# Reshaping a nanobody against a hemerythrin-like protein

The target is a hemerythrin-like domain-containing protein from Zoogloea.

Target sequence: MPRHSATLPSAPAPGRPLRQSCLNMLTGYSRQRLLRLIDSLLTAERPPTRSTLSEMMSEFFEHAIVHFEAEDAWLSEIGYPDASHHSSEHRSLVETFSDVCFLIMESHESPWHAFLDRICIPLYRHLTEEDRKVISFLEARHIA

Starting nanobody, numbered sequentially along the chain: EVQLVESGGGLVQAGGSLRLSCVASGIKSIISARAWYRQPPGNERDWVATIIFNRIRYADSVKGRFTVSRDNAKNTLYLQMNSLEPEDTATYYCWDLFNDIWGQGTLVTVSS

Computed backbone of the complex, before any changes:
């Protein structure tokens, strides 16, 4: 299977220091674990076995659920205006995850490309691009 | 170690009902992706139903008659079987996707 060579977004541009609560959310264990798992998969030279993929998907989703629940609660507390849209992206990702799990249970073929294209890449974009929007909101309001 | 144990099978008259249980032990993940399969005498295993989180899918042959439910506190998956027919006679197995394990099976016999 081909290696994905997607370029990860760079660190945010220099600016005002982030508040500690924002830094805690961006550096949370589950979020960081998800990013490390995605990077590992994007740099892999060959697809994992079906059994290994199933184990990775279980860990991946467990951390996604923990992160999404914490983030939804936090965005509500800080009054983030697009919290509803952000939460709907979480629901869409969870639904897509279950679709890929059904494919694994129904097929003898490895759904490696579906996992990468439908889950890993969209989740990576969500974790980085939506987080950039939240950071901009906090900086504009001078929240510490 | 991860184990699945099915129970609730038995002999039932056509048109009757049974409720099967699949109790899991040793599973550490908060994610549940499990399925029911059945093996009629002398035949291969057939898919019956799958539950992944809150989403459930059924084989056409059982849709409307069988219902899957879950009790997370007891780590138990249920299969409620109504309007049973003789062709539902089989050994019913529980399968866990993420651990790739099967239970020992529980026999259901539907008499006419």
């Amino acid at each position: 299977m081909p290696r994905h060579s997607a370029t990860l977004p760079s660190a945010p541009a220099p600016g005002r220091p982030l508040r500690q609560s924002c830094l805690n959310m961006l550096t949370g264990y589950s979020r960081q674990r998800l990013l490390r798992l995605i990077d590992s998969l994007l740099t892999a030279e060959r697809p994992p076995t079906r059994s290994t993929l199933s184990e990775m998907m279980s860990e991946f989703f467990e951390h996604a659920i923990v992160h999404f629940e914490a983030e939804d609660a936090w965005l509500s507390e800080i009054g983030y205006p697009d919290a509803s849209h952000h939460s709907s992206e979480h629901r869409s990702l969870v639904e897509t995850f279950s679709d890929v799990c059904f494919l694994i249970m129904e097929s003898h073929e490895s759904p490696w490309h579906a996992f990468l294209d439908r889950i890993c890449i969209p989740l990576y974009r969500h974790l980085t691009e939506e987080d950039r929007k939240v950071i901009s909101f906090l900086e504009a309001r001078h929240i510490a | 170690e991860v184990q699945l144990v099915e129970s609730g099978g038995g002999l039932v008259q056509a048109g009757g009902s049974l409720r099967l249980s699949c109790v899991a032990s040793g599973i550490k993940s908060i994610i549940s992706a499990r399925a029911w399969y059945r093996q009629p005498p002398g035949n291969e295993r057939d898919w019956v139903a799958t539950i992944i989180f809150n989403r459930i899918r059924y084989a056409d042959s059982v849709k409307g008659r069988f219902t899957v439910s879950r009790d997370n506190a007891k780590n138990t998956l249920y299969l409620q079987m109504n309007s049973l027919e003789p062709e539902d006679t089989a050994t019913y197995y529980c399968w866990d996707l993420f651990n790739d394990i099967w239970g020992q099976g529980t026999l259901v016999t539907v008499s006419s």

Every structure and outcome here is a computed prediction, and no binding has been measured.

## CDR2 and the contacts around target M105

Binder T50 rests on target F102 and M105, and binder I52 on those two plus S98 and C101. Does T50F/I52L bind less well than the parent, here the starting design?

Prediction: Yes, less well. The candidate has no reliable placement on the target. A phenyl ring and a reshaped neighbor may crowd this patch, though either substitution could be responsible.

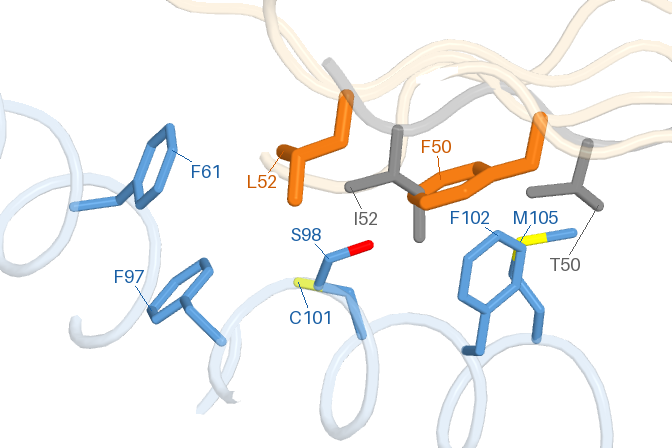
T50F/I52L near target S98, C101, F102 and M105, with old side chains gray, new ones orange and target residues blue. Only one of the repeated predictions is pictured each time, with dashes for its possible hydrogen bonds; only those that persist from model to model count as bonds in the text.

Binder R34, in CDR1, only grazes target M105. Is R34G positive, negative or null for affinity?

Prediction: Strongly negative, most likely, with no dependable pose. So small a contact hardly explains this; glycine may loosen the nanobody's own structure.

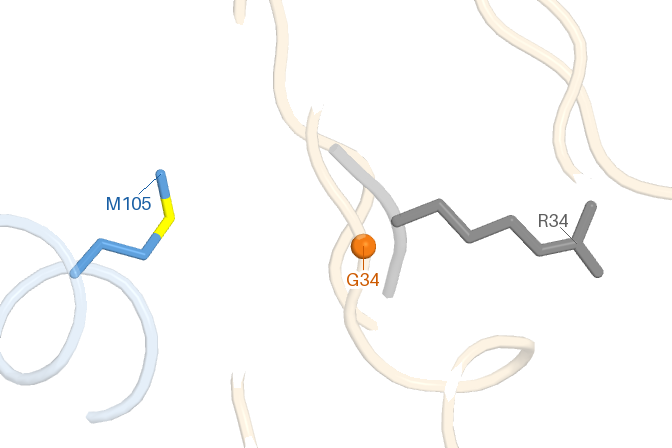
R34G beside target M105.

Binder A35 also just brushes target M105. Would A35T be a step backward?

Prediction: Yes, binding worsens sharply, and the pose becomes uncertain. The contacts offer little explanation, but a branched side chain may not fit where alanine does.

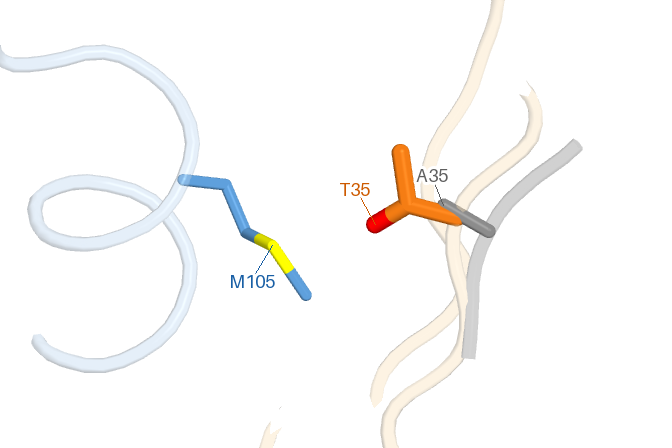
A35T beside target M105.

## The three loops along the target helices

Binder F53 lies against target F61, F97 and S98, and binder F98 against M57, S58 and C101. Binder R55 hydrogen-bonds to target S98 and the E95 backbone, forms a salt bridge with D99 and leans on F102. Does F53M/R55T/F98Y bind less well than the parent?

Prediction: Yes, far less well, without a trustworthy pose. Threonine lacks arginine's reach and charge, a plausible cause, but two aromatic positions change as well.

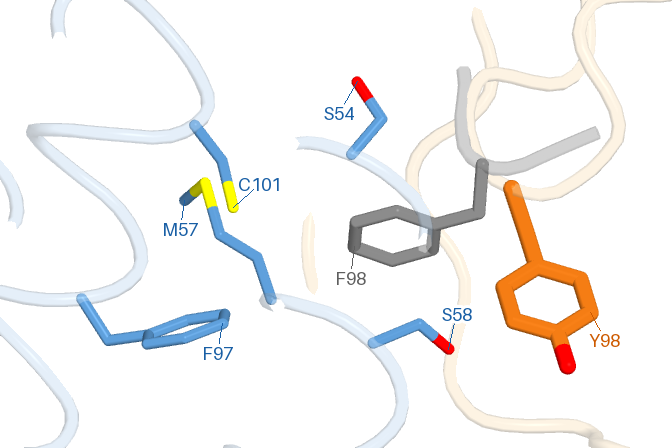
F98Y, overlaid on the parent's pose, near target M57, S58 and C101.

Binder L97, in CDR3, nestles against target C101, I104 and M105, while binder R34 skims M105. How does R34H/L97Y rate for affinity?

Prediction: Negative, most likely. No clear pose emerges. A hydroxyl may be unwelcome on this greasy patch, or the loss of R34 may be to blame.

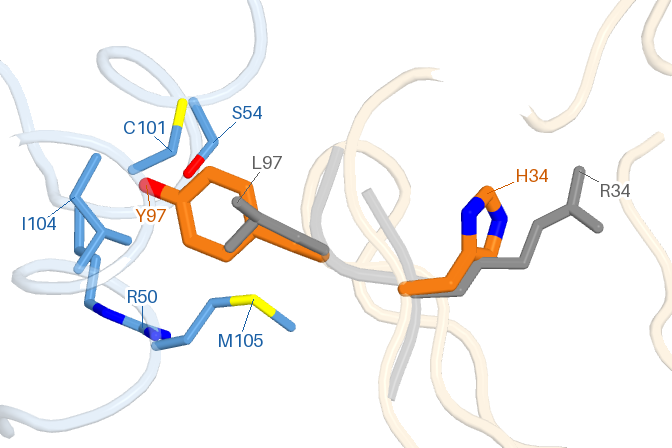
R34H/L97Y, overlaid on the parent's pose, near target C101, I104 and M105.

Binder S29 lightly touches target S58 and E62, binder I31 meets F61 and E62, and binder R55 holds E95, S98 and D99. Would S29P/I31V/R55L set the binder back?

Prediction: Yes, binding worsens greatly, and the placement is unresolved. Leucine cannot make arginine's polar bonds and proline may distort CDR1, but their effects cannot be separated.

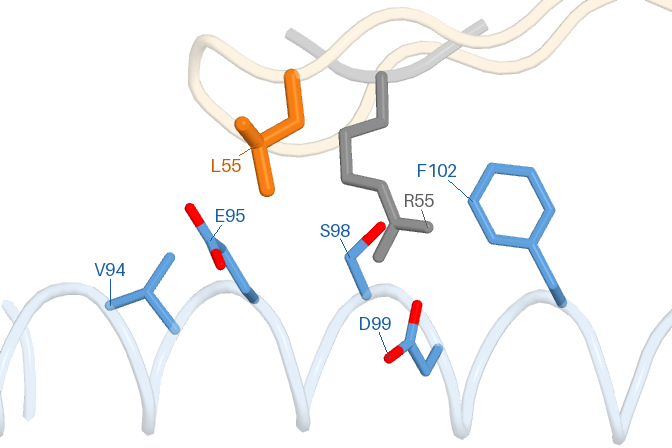
R55L near target E95, S98, D99 and F102.

Binder I52 contacts target S98, C101, F102 and M105. Does I52V bind less well than the parent?

Prediction: No, it binds better. V52 keeps the first three contacts, and binder A33 takes up M105, while binder R55 loses its packing on S98. Removing one carbon may let the surfaces settle together. This candidate becomes the parent.

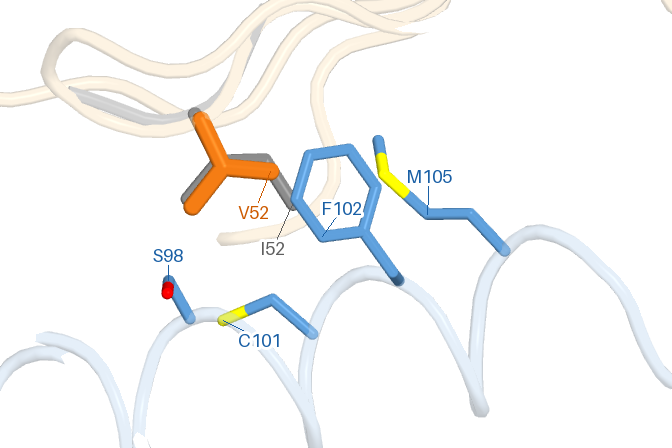
I52V among target S98, C101, F102 and M105.

Binder F53 covers target F61, F97 and S98; binder F98 covers target M57, S58, F97 and C101. Is F53Y/F98K positive, negative or null for affinity?

Prediction: Null, most likely, so the parent stays. Y53 lies against target F61, I65 and V94, while K98 keeps S58 and forms a salt bridge with E62. The new charge pair may offset lost hydrophobic packing, or one substitution may mask the other.

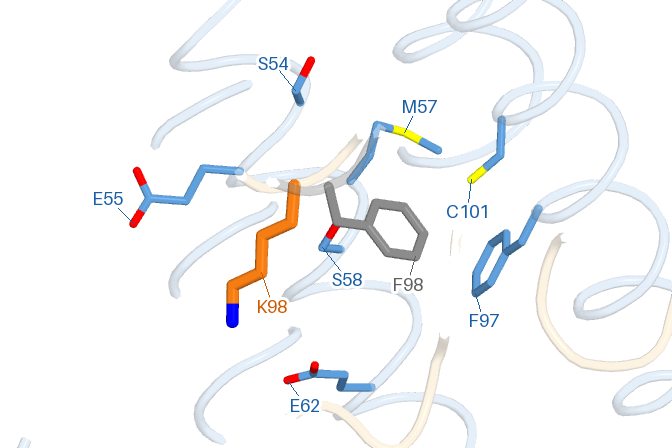
F98K near target M57, S58, E62 and C101.

Binder A33 touches target M105, binder V52 sits on S98, C101 and F102, and binder R55 pairs with D99. Would A33E/V52F/R55F be a step backward?

Prediction: Yes, binding worsens severely, with no credible pose. All three are suspect: a charge beside methionine, a ring where valine suffices, and a lost salt bridge.

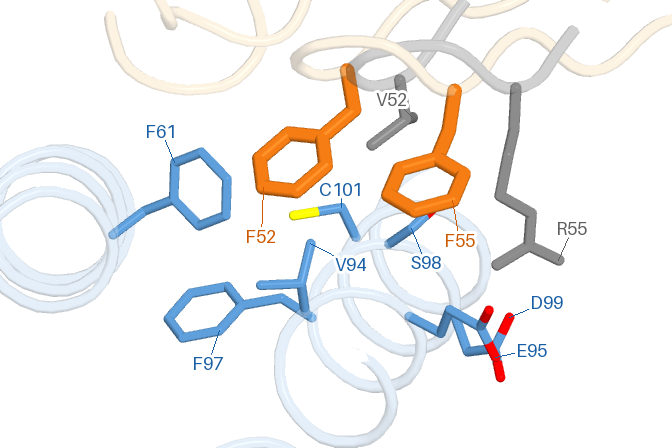
V52F/R55F near target E95, S98, D99 and C101.

Binder R57 rests on target F102 and forms a salt bridge with E106; binder W95 meets target R50 and M105. Does R57Y/W95A bind less well than the parent?

Prediction: Yes, much less well, and it cannot be placed reliably. Removing a charge pair and a large hydrophobic ring together probably costs too much, in unknown shares.

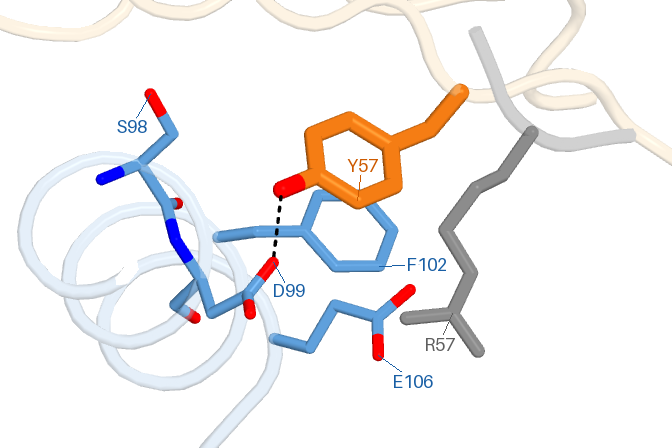
R57Y near target F102 and E106.

## CDR1 and the tip of CDR3

Binder I30 has no consistent partner, and binder I31 now contacts target F61 and I65. Binder L97 touches C101 and M105, with a backbone hydrogen bond to S54. How does I30R/I31V/L97F rate for affinity?

Prediction: Positive, most likely. R30 forms a salt bridge with target E69 and a backbone hydrogen bond to E62, and V31 keeps F61. Binder F97 retains the S54 bond and spreads over S54, M57, I104 and M105, although binder D100 loses its salt bridge with target R50. Charge pairing and broader packing could both help. All three substitutions enter the parent.

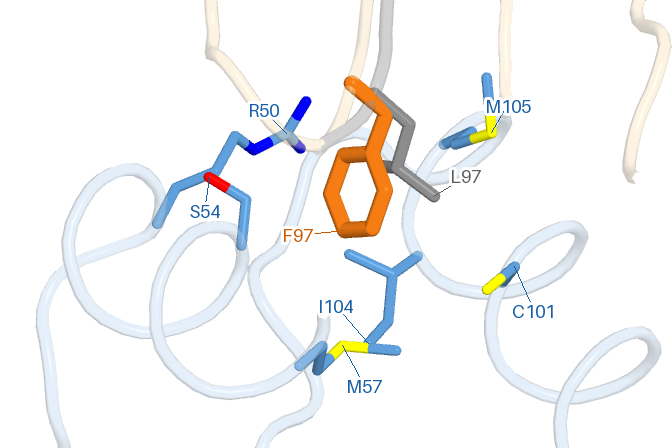
L97F near target S54, M57, I104 and M105.

Binder S29 now hydrogen-bonds to target E62, and binder F98 lies on target M57, S58, F97 and C101. Would S29P/F98P be a step backward?

Prediction: Yes, binding worsens sharply. P29 has no lasting contact, P98 keeps only S58, and binder R30 loses its backbone bond to E62. The prolines remove useful side chains and may also bend both loops.

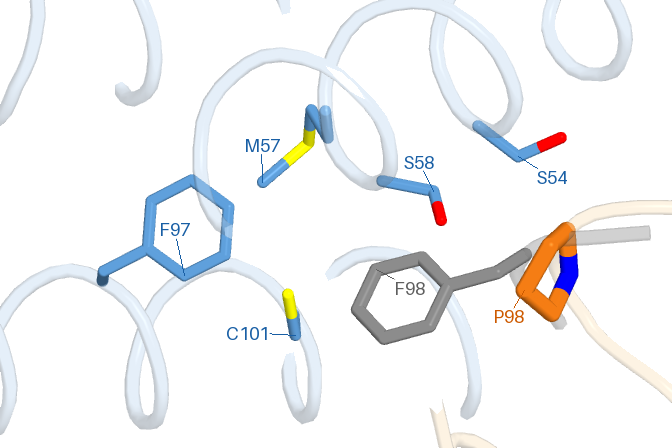
F98P near target M57, S58 and C101.

Binder F97 spans target S54, M57, I104 and M105. Does F97R bind less well than the parent?

Prediction: Yes, far less well, with no convincing pose. This lone substitution suggests that the largely nonpolar patch, near target R50, tolerates a positive charge poorly.

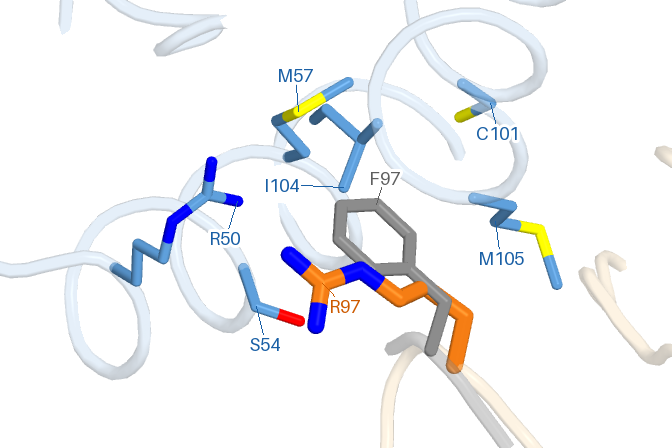
F97R near target R50, M57, I104 and M105.

Binder F53 sits on target F61, F97 and S98, while binder F97 and F98 share M57 and reach I104 and C101, respectively. Is F53Y/F97L/F98Y positive, negative or null for affinity?

Prediction: Negative, most likely. Y53 again meets target F61, I65 and V94. L97 touches C101, I104 and M105 but gives up M57 and the S54 bond, and Y98 keeps only M57 and S58. Thinner CDR3 contact is a plausible cause, though binder R55 also loses its hydrogen bond to target S98.

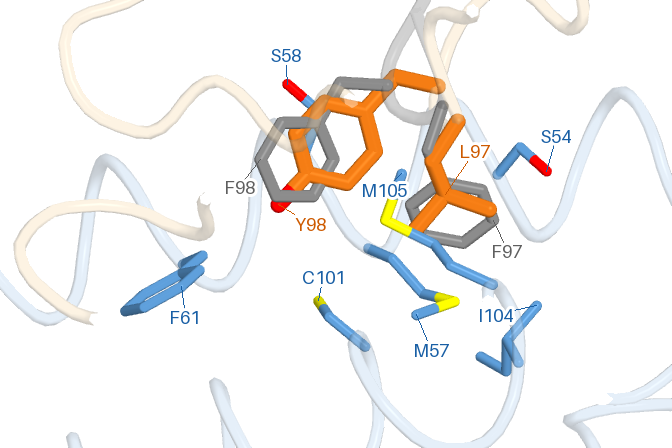
F97L/F98Y near target S54, M57, C101 and I104.

Binder F97 and F98 together cover a patch that includes target M57, C101, I104 and M105. Would F97Y/F98L set the binder back?

Prediction: Yes, binding worsens greatly. Y97 preserves its predecessor's contacts, and L98 trades target F97 and C101 for F61. Binder R30 loses its E62 bond, and binder F53 leaves target F97 and S98. The pair may shift the whole nanobody, but the contacts do not show which substitution matters.

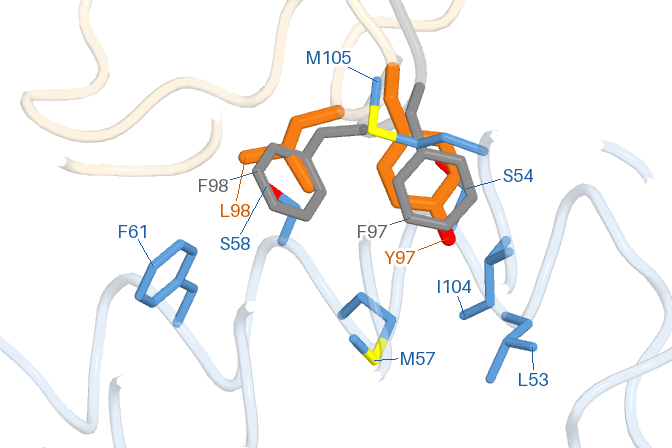
F97Y/F98L near target S54, M57, F61 and M105.

## Around target F61 and F102

Binder K28 has no regular target contact, and binder F53 rests on target F61, F97 and S98. Does K28T/F53Y bind less well than the parent?

Prediction: No, it binds better, and becomes the parent. T28 also has no steady partner, while Y53 contacts target F61, I65 and V94. Binder F98 gains a backbone hydrogen bond to S54, and binder R55 swaps its S98 hydrogen bond for packing. The repositioned ring may seat the loops better, but Y53 makes these same contacts in candidates that do not improve, and T28 may contribute.

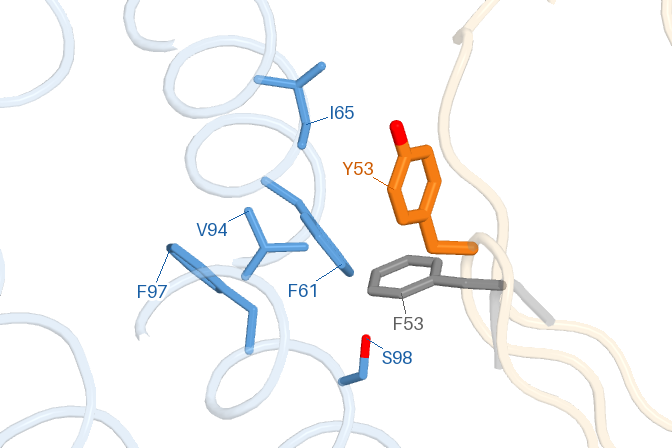
F53Y among target F61, I65, V94, F97 and S98.

Binder V31 touches target F61, binder R55 holds E95 and D99, and binder F98 contacts S54, M57, S58 and C101. How does V31A/R55S/F98L rate for affinity?

Prediction: Strongly negative, most likely, with the pose left uncertain. Shrinking a side chain in each loop probably strips away too much contact, including the D99 salt bridge.

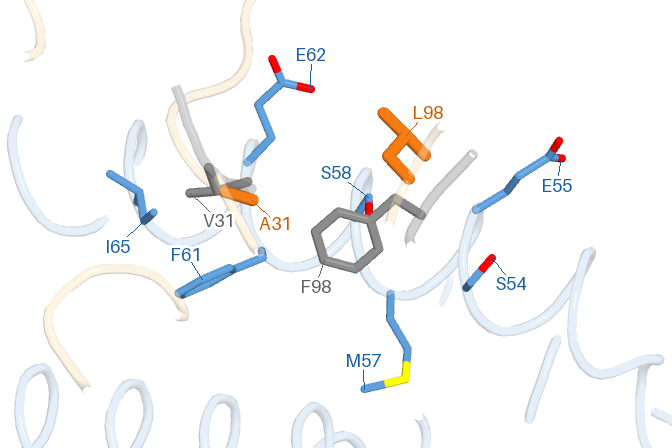
V31A/F98L near target M57, S58, F61 and E62.

Binder V52 fits against target S98, C101 and F102, and binder R57 links F102 with E106. Would V52L/R57G be a step backward?

Prediction: Yes, binding worsens severely, without a reliable placement. Leucine may crowd the site that suits valine, and glycine erases the salt bridge; either could account for it.

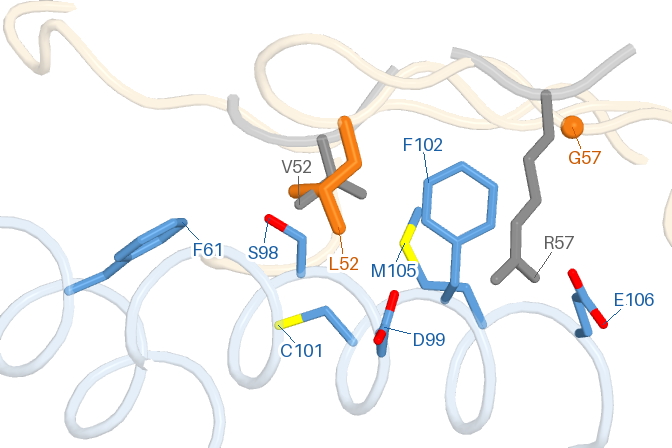
V52L/R57G near target S98, C101, F102 and E106.

## What the target wants

The best design carries K28T/I30R/I31V/I52V/F53Y/L97F. It is predicted to bind far better than the start, with moderate confidence in its modelled interface.

Final sequence: EVQLVESGGGLVQAGGSLRLSCVASGITSRVSARAWYRQPPGNERDWVATIVYNRIRYADSVKGRFTVSRDNAKNTLYLQMNSLEPEDTATYYCWDFFNDIWGQGTLVTVSS

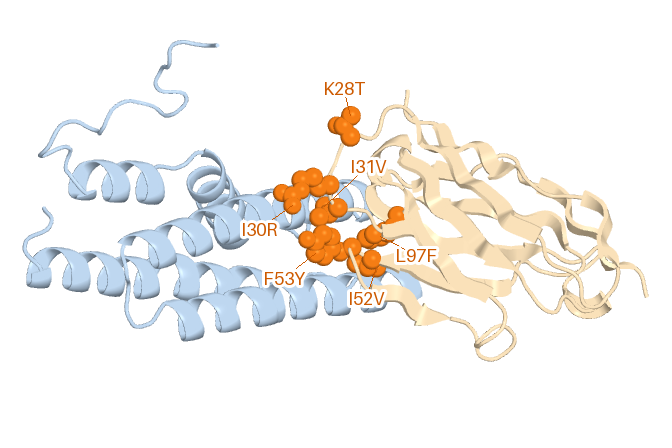
The final complex, with the target pale blue, the binder pale orange and side chains that differ from the start as orange spheres.

The predictions favor a hydrophobic center on target M57, F61, C101, F102, I104 and M105. Binder position 52 prefers small, branched valine, the one gain traced to a single substitution. The best design places tyrosine at 53 and phenylalanines at 97 and 98, supported by V31, A33, T50 and W95, although lysine at 98 is tolerated alongside Y53.

Around that center, the predictions favor binder arginines at 30, 55 and 57, paired with target E69, D99 and E106, and binder S29 bonded to E62. Every candidate that replaces R55 or R57 fares much worse, though always with other substitutions present.

The clearest things to avoid in the binder are arginine at 97, glycine at 34 and threonine at 35, the latter two despite minimal target contact. Bulk at 50 or 52, proline at 29 or 98, and leucine at 98 also look unfavorable, on the weaker evidence of combined substitutions.